Nanobody edits against a helix-turn-helix transcriptional regulator

The target is a helix-turn-helix transcriptional regulator from the Terrabacteria group.

Target sequence: MTNSKQINIYNVIGKNIKKYRKEKGFTQRKLAETLLLSESFIAKLESDTYQTISIDTLEQIAIFLNVDITNFFDKSIVEEKKELVMS

Starting nanobody, numbered sequentially from its first residue: QVQLVESGGGLVQAGGSLRLSCAASGNFKNVVYAGWYRQTPGSQRELVATILNPNRGGAGNTNYVDSVKGRFTISGDNAKNTVYLQMSSLKPEDTAVYYCNLVTADSESGKLQDYWGQGTQVTVSS

The structures and binding effects described here are all computed, best read as reasonable guesses from a structure prediction model; nothing was measured.

Round 1 combined Thr50Val in CDR2 with Asn101Ser and Gly110Lys in CDR3. In the starting design, the first reference, Thr50 sat at the edge of the target's Glu33 and Thr34, Asn101 hydrogen-bonded to target Lys30, and Gly110 lay close to target Lys24. The predicted effect was negative, so the reference stayed as it was. The model could not place the variant with confidence, which leaves no new contacts to compare. One plausible factor is charge, since Gly110Lys brought a positive side chain towards the positive Lys24, but the three edits were not separated.

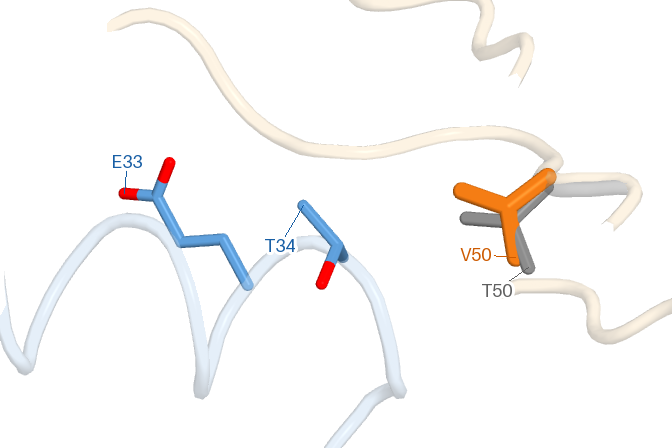
Thr50Val near target residues Glu33 and Thr34, with the variant laid onto the earlier design's pose; the old side chain is gray, the new one orange and the target's residues blue. Here and below, any dashes link polar atoms that lie close in one sampled model; some don't hold up in repeat predictions, and the text doesn't count them.

Round 2 made a single edit, Leu52Trp in CDR2. Leu52 packed against target Leu35, Gln60, Ile63 and Phe64, a largely greasy patch. The variant ranked worse than the reference and was dropped. Again the model settled on no trustworthy placement, so the new contacts are unknown. Trp is much larger than Leu, and the likeliest reading is that this patch had no room for it.

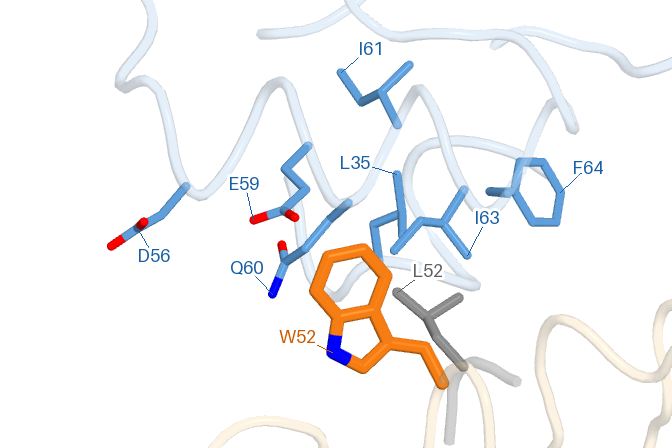
Leu52Trp, drawn with target residues including Leu35, Gln60, Ile63 and Phe64.

Round 3 carried four edits: Val32Asn and Ala34Val in CDR1, Gly58Tyr in CDR2 and Leu112Pro in CDR3. Val32 had packed on target Asn66, and Leu112 on Lys24, Phe26 and Leu65, while Ala34 and Gly58 had no steady contact with the target. The modelled interface improved greatly, and all four edits were carried into the new reference. Asn32 now packed on target Phe26 and Phe64 and its side chain hydrogen-bonded to the backbone of Phe64. Tyr58 packed on Ile63, Pro112 sat against Gly25 and Phe26, and Val34 still touched nothing. Elsewhere, binder Tyr37 gained a hydrogen bond to Glu33, and the side chains of Thr50 and Asn53 gained bonds to the backbones of Thr34 and Ile63. The added polar contacts probably helped, though no single edit can claim the gain.

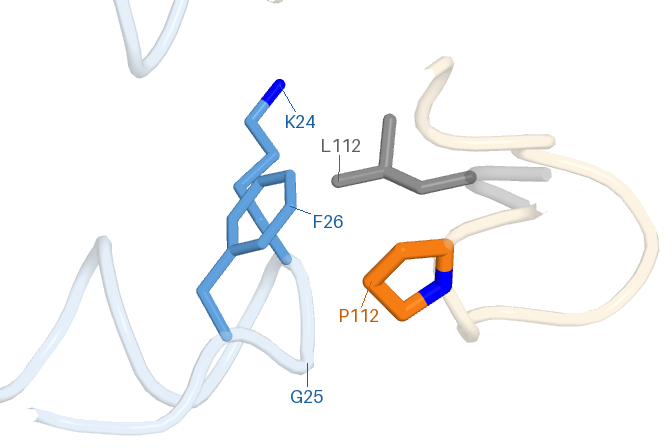
Leu112Pro beside target residues Lys24, Gly25 and Phe26, with the old binder laid onto the new pose.

Round 4 tested Tyr33Ile in CDR1, Asn53Arg and Tyr58Phe in CDR2, and Pro112Tyr in CDR3. In the reference, Tyr33 packed on target Thr34 and Phe64, and Tyr58 on Ile63. Asn53 packed on Ile63 and hydrogen-bonded to its backbone and to Asn66, and Pro112 rested on Gly25 and Phe26. By the score the variant was far inferior, and the reference was kept. With no reliable placement, the contacts cannot say why. Arg is larger than Asn and charged, so it may not have been able to take over Asn53's hydrogen bonds, but the other three edits could equally be to blame.

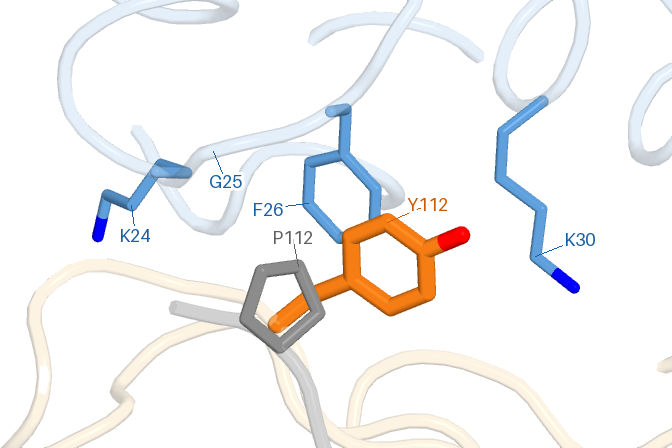
Pro112Tyr, drawn with target residues Lys24, Gly25, Phe26 and Lys30.

Round 5 brought together Tyr33Thr, Leu52Tyr, Asn101Glu and Pro112Phe. Tyr33 touched target Thr34 and Phe64; Leu52 packed on Leu35, Gln60 and Phe64; Asn101 only skirted Lys30; Pro112 lay on Gly25 and Phe26. Together the edits were predicted to be strongly deleterious, and none was kept. This was despite some apparent gains: Glu101 formed a salt bridge with Lys30, and Phe112 packed on Lys24 and Phe26 with a backbone-to-backbone hydrogen bond to Lys24. Against that, Thr33 made only slight contact, Tyr52 no longer packed on Gln60 though it reached Ile63, and Tyr37 lost its bond to Glu33. The larger, more polar Tyr52 may have suited the greasy patch poorly, but the contacts do not settle it.

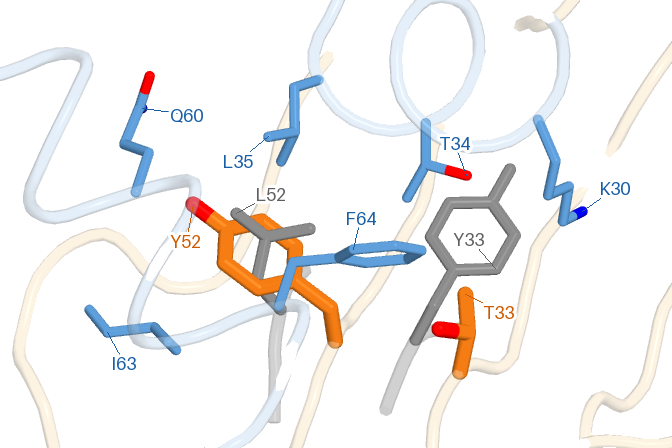
Leu52Tyr and Tyr33Thr among target residues including Thr34, Leu35, Ile63 and Phe64.

Round 6 joined Tyr33Thr with two CDR3 edits, Ala105Leu and Asp114Glu. Tyr33 still packed on target Thr34 and Phe64, Ala105 on Phe26, and Asp114 came only near Lys30. This set ranked better than the reference and replaced it. Thr33 kept Phe64 but gave up Thr34, Leu105 stayed on Phe26, and Glu114 formed a salt bridge with Lys30. There were costs: Thr50 lost its bond to the backbone of Thr34. Glu has the same charge as Asp on a longer side chain, which may have made Lys30 easier to reach, though the gain belongs to the set as a whole.

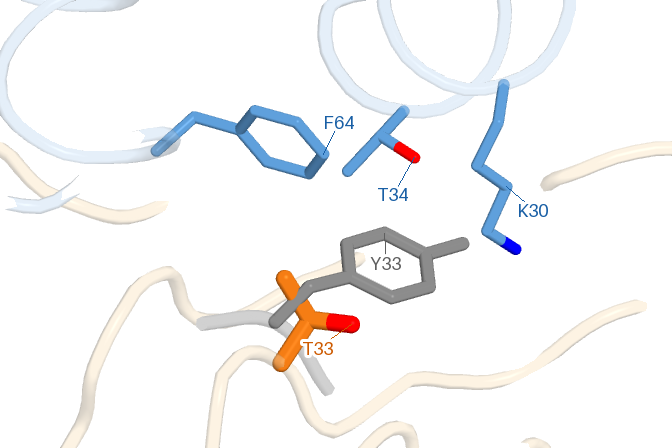
Tyr33Thr near target residues Lys30, Thr34 and Phe64.

Round 7 returned to position 52 with Leu52Phe alone. Leu52 now packed on target Leu35, Ile63 and Phe64. The predicted effect was strongly negative, and Leu52 was retained. Phe52 touched all three residues and Gln60 as well, so a lack of contact at this position does not explain the result. Thr33 did lose its packing on Phe64, perhaps because the bulkier ring disturbed its surroundings.

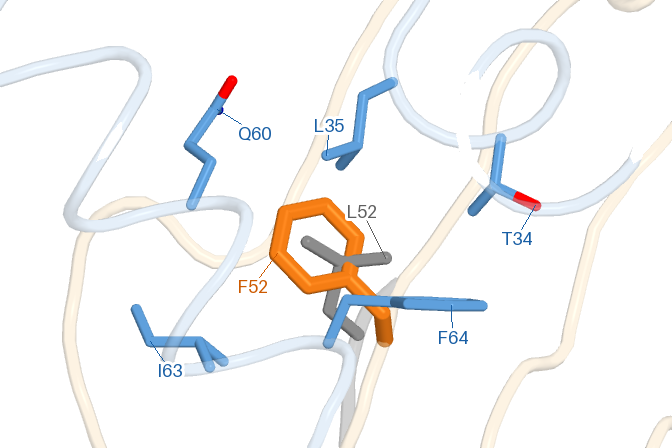
Leu52Phe among target residues Thr34, Leu35, Gln60, Ile63 and Phe64.

Round 8 was Ala59Tyr, in CDR2, where Ala59 made only marginal contact with target Ile63. The modelled interface deteriorated, and Ala59 stayed. Tyr59 had no steady contact with the target at all. Its added bulk evidently found nothing to pack on, but the loss of so small a contact hardly explains the drop.

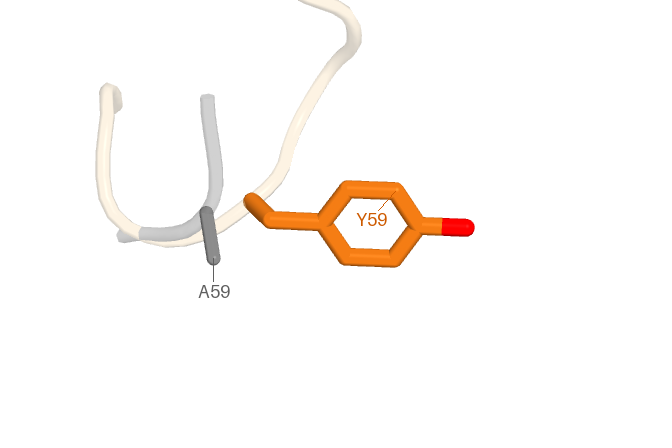
Ala59Tyr, where no target residue is close enough to be drawn.

Round 9 combined Asn32Ile in CDR1, Gly57Asn in CDR2 and Lys111Arg in CDR3. Asn32 packed on target Phe26 and hydrogen-bonded to the backbone of Phe64, Gly57 touched nothing, and Lys111 made slight contact with Lys24. The variant ranked far worse, leaving the reference unchanged. Ile32 packed on both Phe26 and Phe64 but lost the hydrogen bond, which a purely hydrocarbon side chain cannot make. Asn57 and Arg111 had no steady contact. Asn53's bond to the backbone of Ile63 and Leu105's packing on Phe26 also went, so the blame cannot be assigned to one edit.

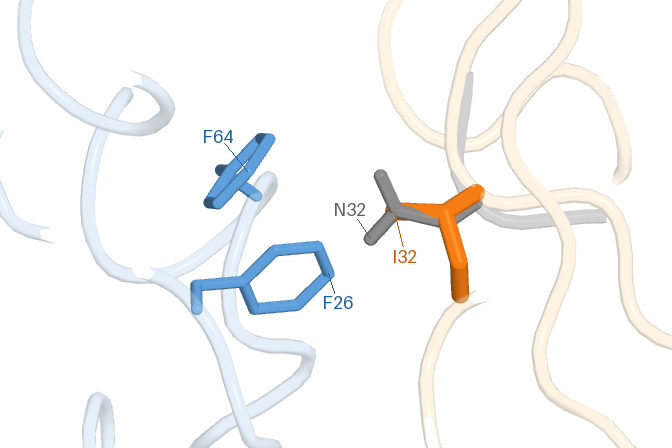
Asn32Ile beside target residues Phe26 and Phe64.

Round 10 tried Asn32Ser, Leu52Ile and Tyr58Trp. Asn32 and Leu52 had the contacts already described, and Tyr58 packed on target Ile63 and hydrogen-bonded to Asn66. As a group, the edits were predicted to be highly deleterious and were discarded. Ser32 made only glancing contact with Phe26 and Phe64, and Trp58 lost its hold on the target. Ile52 kept its greasy contacts and added Gln60. The smaller Ser probably could not cover what Asn did, though Trp58 may have mattered as much.

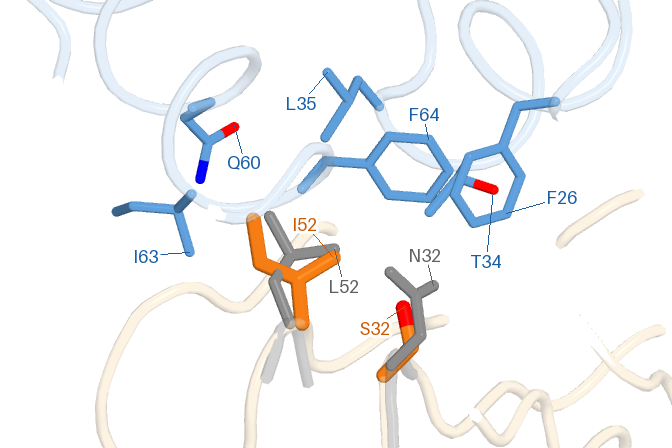
Leu52Ile and Asn32Ser among target residues including Phe26, Leu35, Ile63 and Phe64.

Round 11 paired Asn32Val and Leu52Ile with two CDR3 edits, Val103Tyr and Leu105Tyr. Both Val103 and Leu105 packed on target Phe26 in the reference. Here too the score fell far below the reference, which stood. Yet contacts were gained: Tyr103 packed on Phe26, Lys30 and Phe64, and Tyr105 on Lys24 and Phe26. Val32 packed on Phe26 and Phe64 but, being nonpolar, could not replace Asn32's hydrogen bond. That may be part of the answer; the remaining contacts do not account for so large a loss.

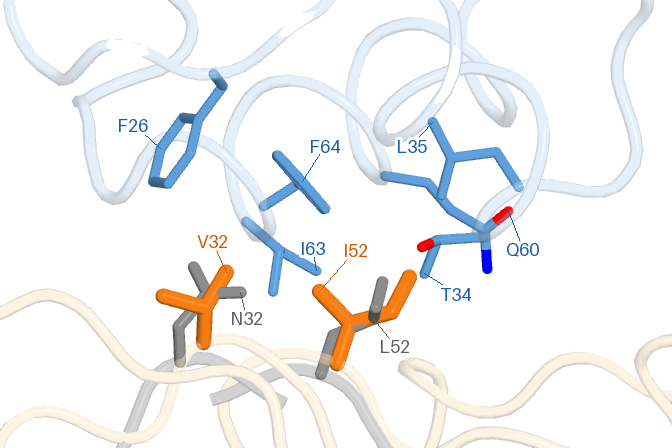
Leu52Ile and Asn32Val among target residues including Phe26, Leu35, Ile63 and Phe64.

Round 12 was Asn53Asp, a single edit in CDR2. The Asn53 side chain hydrogen-bonded to the backbones of target Ile63 and Phe64. This one change was predicted to be severely harmful, so Asn53 remained. Asp53 merely grazed Ile63 and Asn66, and both hydrogen bonds were gone. Asp is nearly the same size as Asn but negatively charged, so the neutral amide seems to be what this spot needs.

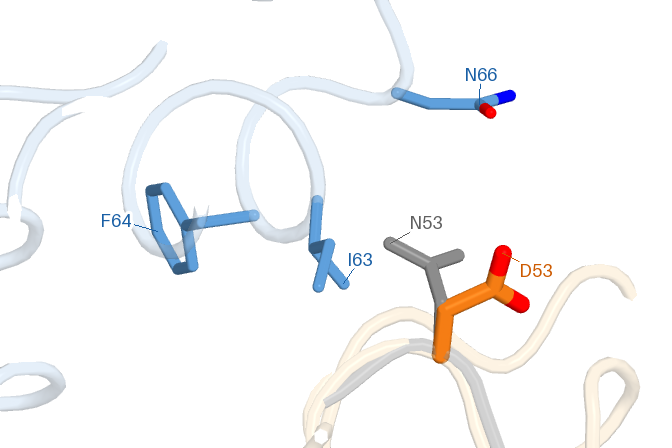
Asn53Asp near target residues Ile63, Phe64 and Asn66.

Round 13 tested Gly110Asn in CDR3, where Gly110 made slight contact with target Lys24. The variant was superior by the score, and Asn110 entered the reference. It made light contacts with Glu23, Lys24 and Gly25. A small, neutral polar side chain probably suits this charged edge, although contacts this faint are thin evidence.

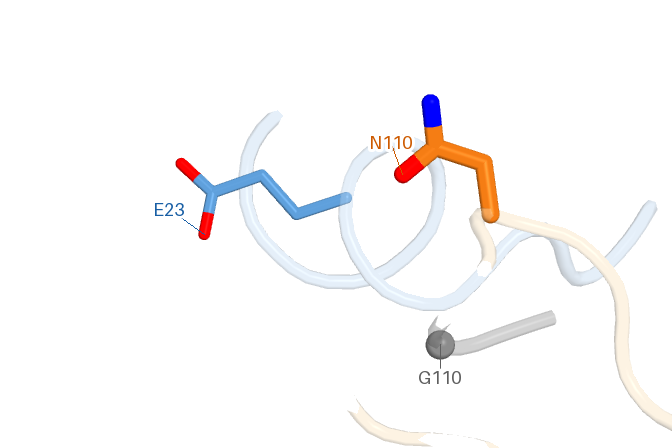
Gly110Asn near target residue Glu23, with the old binder laid onto the new pose.

Round 14 tested Thr50Val by itself. Thr50 was just touching target Thr34. The edit was predicted to be neutral, and the reference kept Thr50. Val50 packed on Thr34 instead. The two side chains are close in size, which may be why the exchange made so little difference.

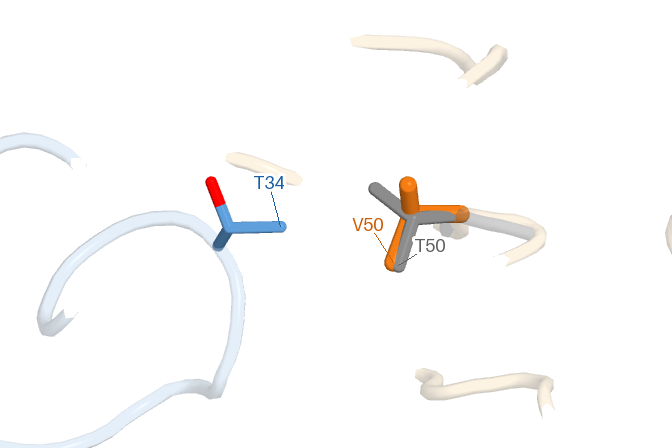
Thr50Val beside target residue Thr34.

Round 15 was Asn32Trp, again replacing the side chain that packed on target Phe26 and bonded to the backbone of Phe64. It ranked level with the reference, and Asn32 was kept. Trp32 packed on Lys24, Phe26, Phe64, Leu65 and Asn66 and preserved the hydrogen bond, while Leu105 moved its packing from Phe26 to Lys24. Keeping that bond may be why Trp was tolerated, but the much wider contact brought no predicted gain.

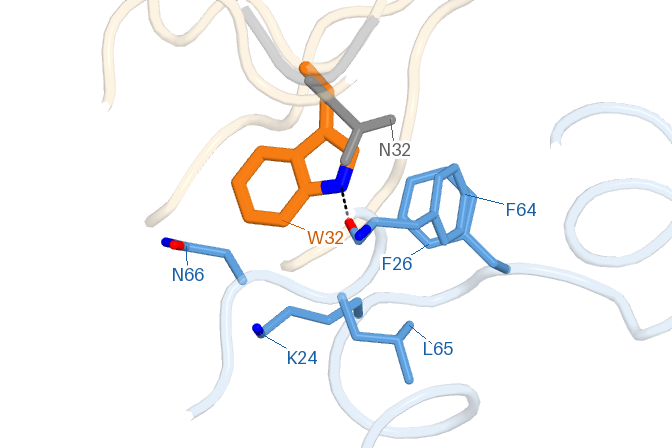
Asn32Trp among target residues Lys24, Phe26, Phe64, Leu65 and Asn66.

Round 16 grouped Thr33Ile, Tyr58Met and Leu105Glu. Thr33 packed on target Phe64, Tyr58 on Ile63 with a hydrogen bond to Asn66, and Leu105 on Phe26. The predicted effect was markedly negative, and all three were rejected. Ile33 kept Phe64, but Met58 and Glu105 had no steady contact, and Asn32 and Asn53 lost their bonds to the backbone of Phe64. A charged Glu is a poor match for the aromatic Phe26, which probably contributed.

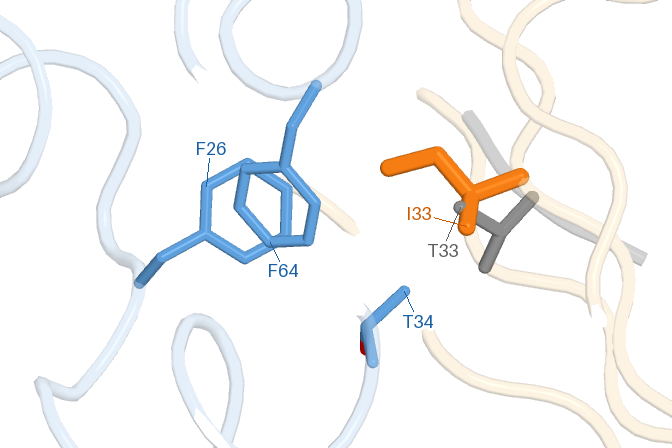
Thr33Ile near target residues Phe26, Thr34 and Phe64.

Round 17 combined Asn53Ile, Pro112Ile and Glu114Asp. Asn53 bonded to the backbones of target Ile63 and Phe64, Pro112 packed on Gly25 and Phe26, and Glu114 held its salt bridge with Lys30. The modelled interface deteriorated badly, and the reference was left alone. Asp114 kept the salt bridge, and Ile112 packed on Lys24 and Phe26 with a backbone-to-backbone hydrogen bond to Lys24. Ile53, however, had no steady contact. Its hydrocarbon side chain cannot hydrogen-bond, a likely though unisolated cause.

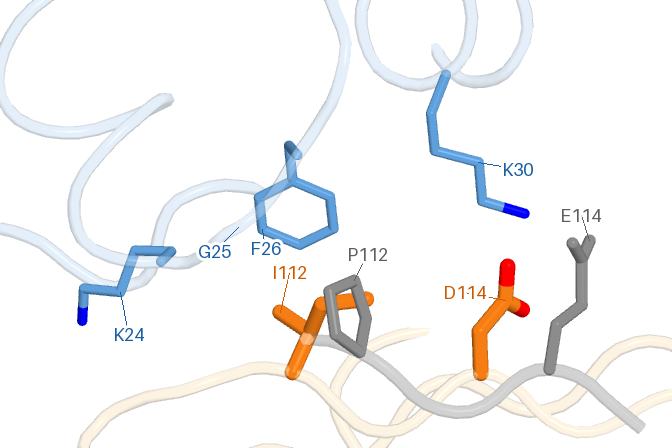
Pro112Ile and Glu114Asp near target residues Lys24, Gly25, Phe26 and Lys30.

The overall best is therefore the reference set in round 13, which is predicted to be far better than the starting design. It carries Val32Asn, Tyr33Thr, Ala34Val, Gly58Tyr, Ala105Leu, Gly110Asn, Leu112Pro and Asp114Glu.

Best design: QVQLVESGGGLVQAGGSLRLSCAASGNFKNVNTVGWYRQTPGSQRELVATILNPNRGYAGNTNYVDSVKGRFTISGDNAKNTVYLQMSSLKPEDTAVYYCNLVTLDSESNKPQEYWGQGTQVTVSS

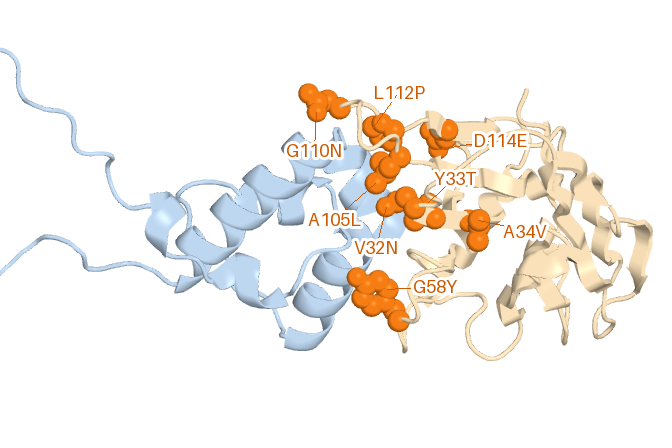
The whole complex of the best design, target in pale blue and binder in pale orange, with the side chains that differ from the start shown as orange spheres.

For this target, the predictions favor a binder that fills a greasy patch with modest side chains and surrounds it with well-placed polar groups. Position 52 faces target Leu35, Ile63 and Phe64 and is best left as Leu: Trp and Phe each ranked worse alone, while Tyr and Ile appeared only in losing sets. Position 53 calls for Asn, whose side chain bonds to the target's backbone at Ile63 and Phe64. Asp failed there by itself, and Arg and Ile failed in company. At position 32, a side chain that packs on Phe26 and also bonds to the backbone of Phe64 seems useful; Asn and Trp did both and ranked level, whereas Ile, Val and Ser came without the bond in losing sets.

Other lessons are less certain because the edits came together. Tyr58, packing on Ile63 and bonding to Asn66, looks better than Phe, Trp or Met. Pro112 against Gly25 and Phe26 looks better than Tyr, Phe or Ile, even where those gained contacts. Leu105 suits Phe26, and a charged Glu there is best avoided. An acidic residue at 114 can pair with Lys30, and either Glu or Asp can do it. At the edge near Glu23 and Lys24, Asn110 helped on its own, while Lys110 was seen only in a losing set. Position 50 tolerates Thr or Val. Above all, more contact was not reliably better: several variants touched more of the target and still ranked far worse.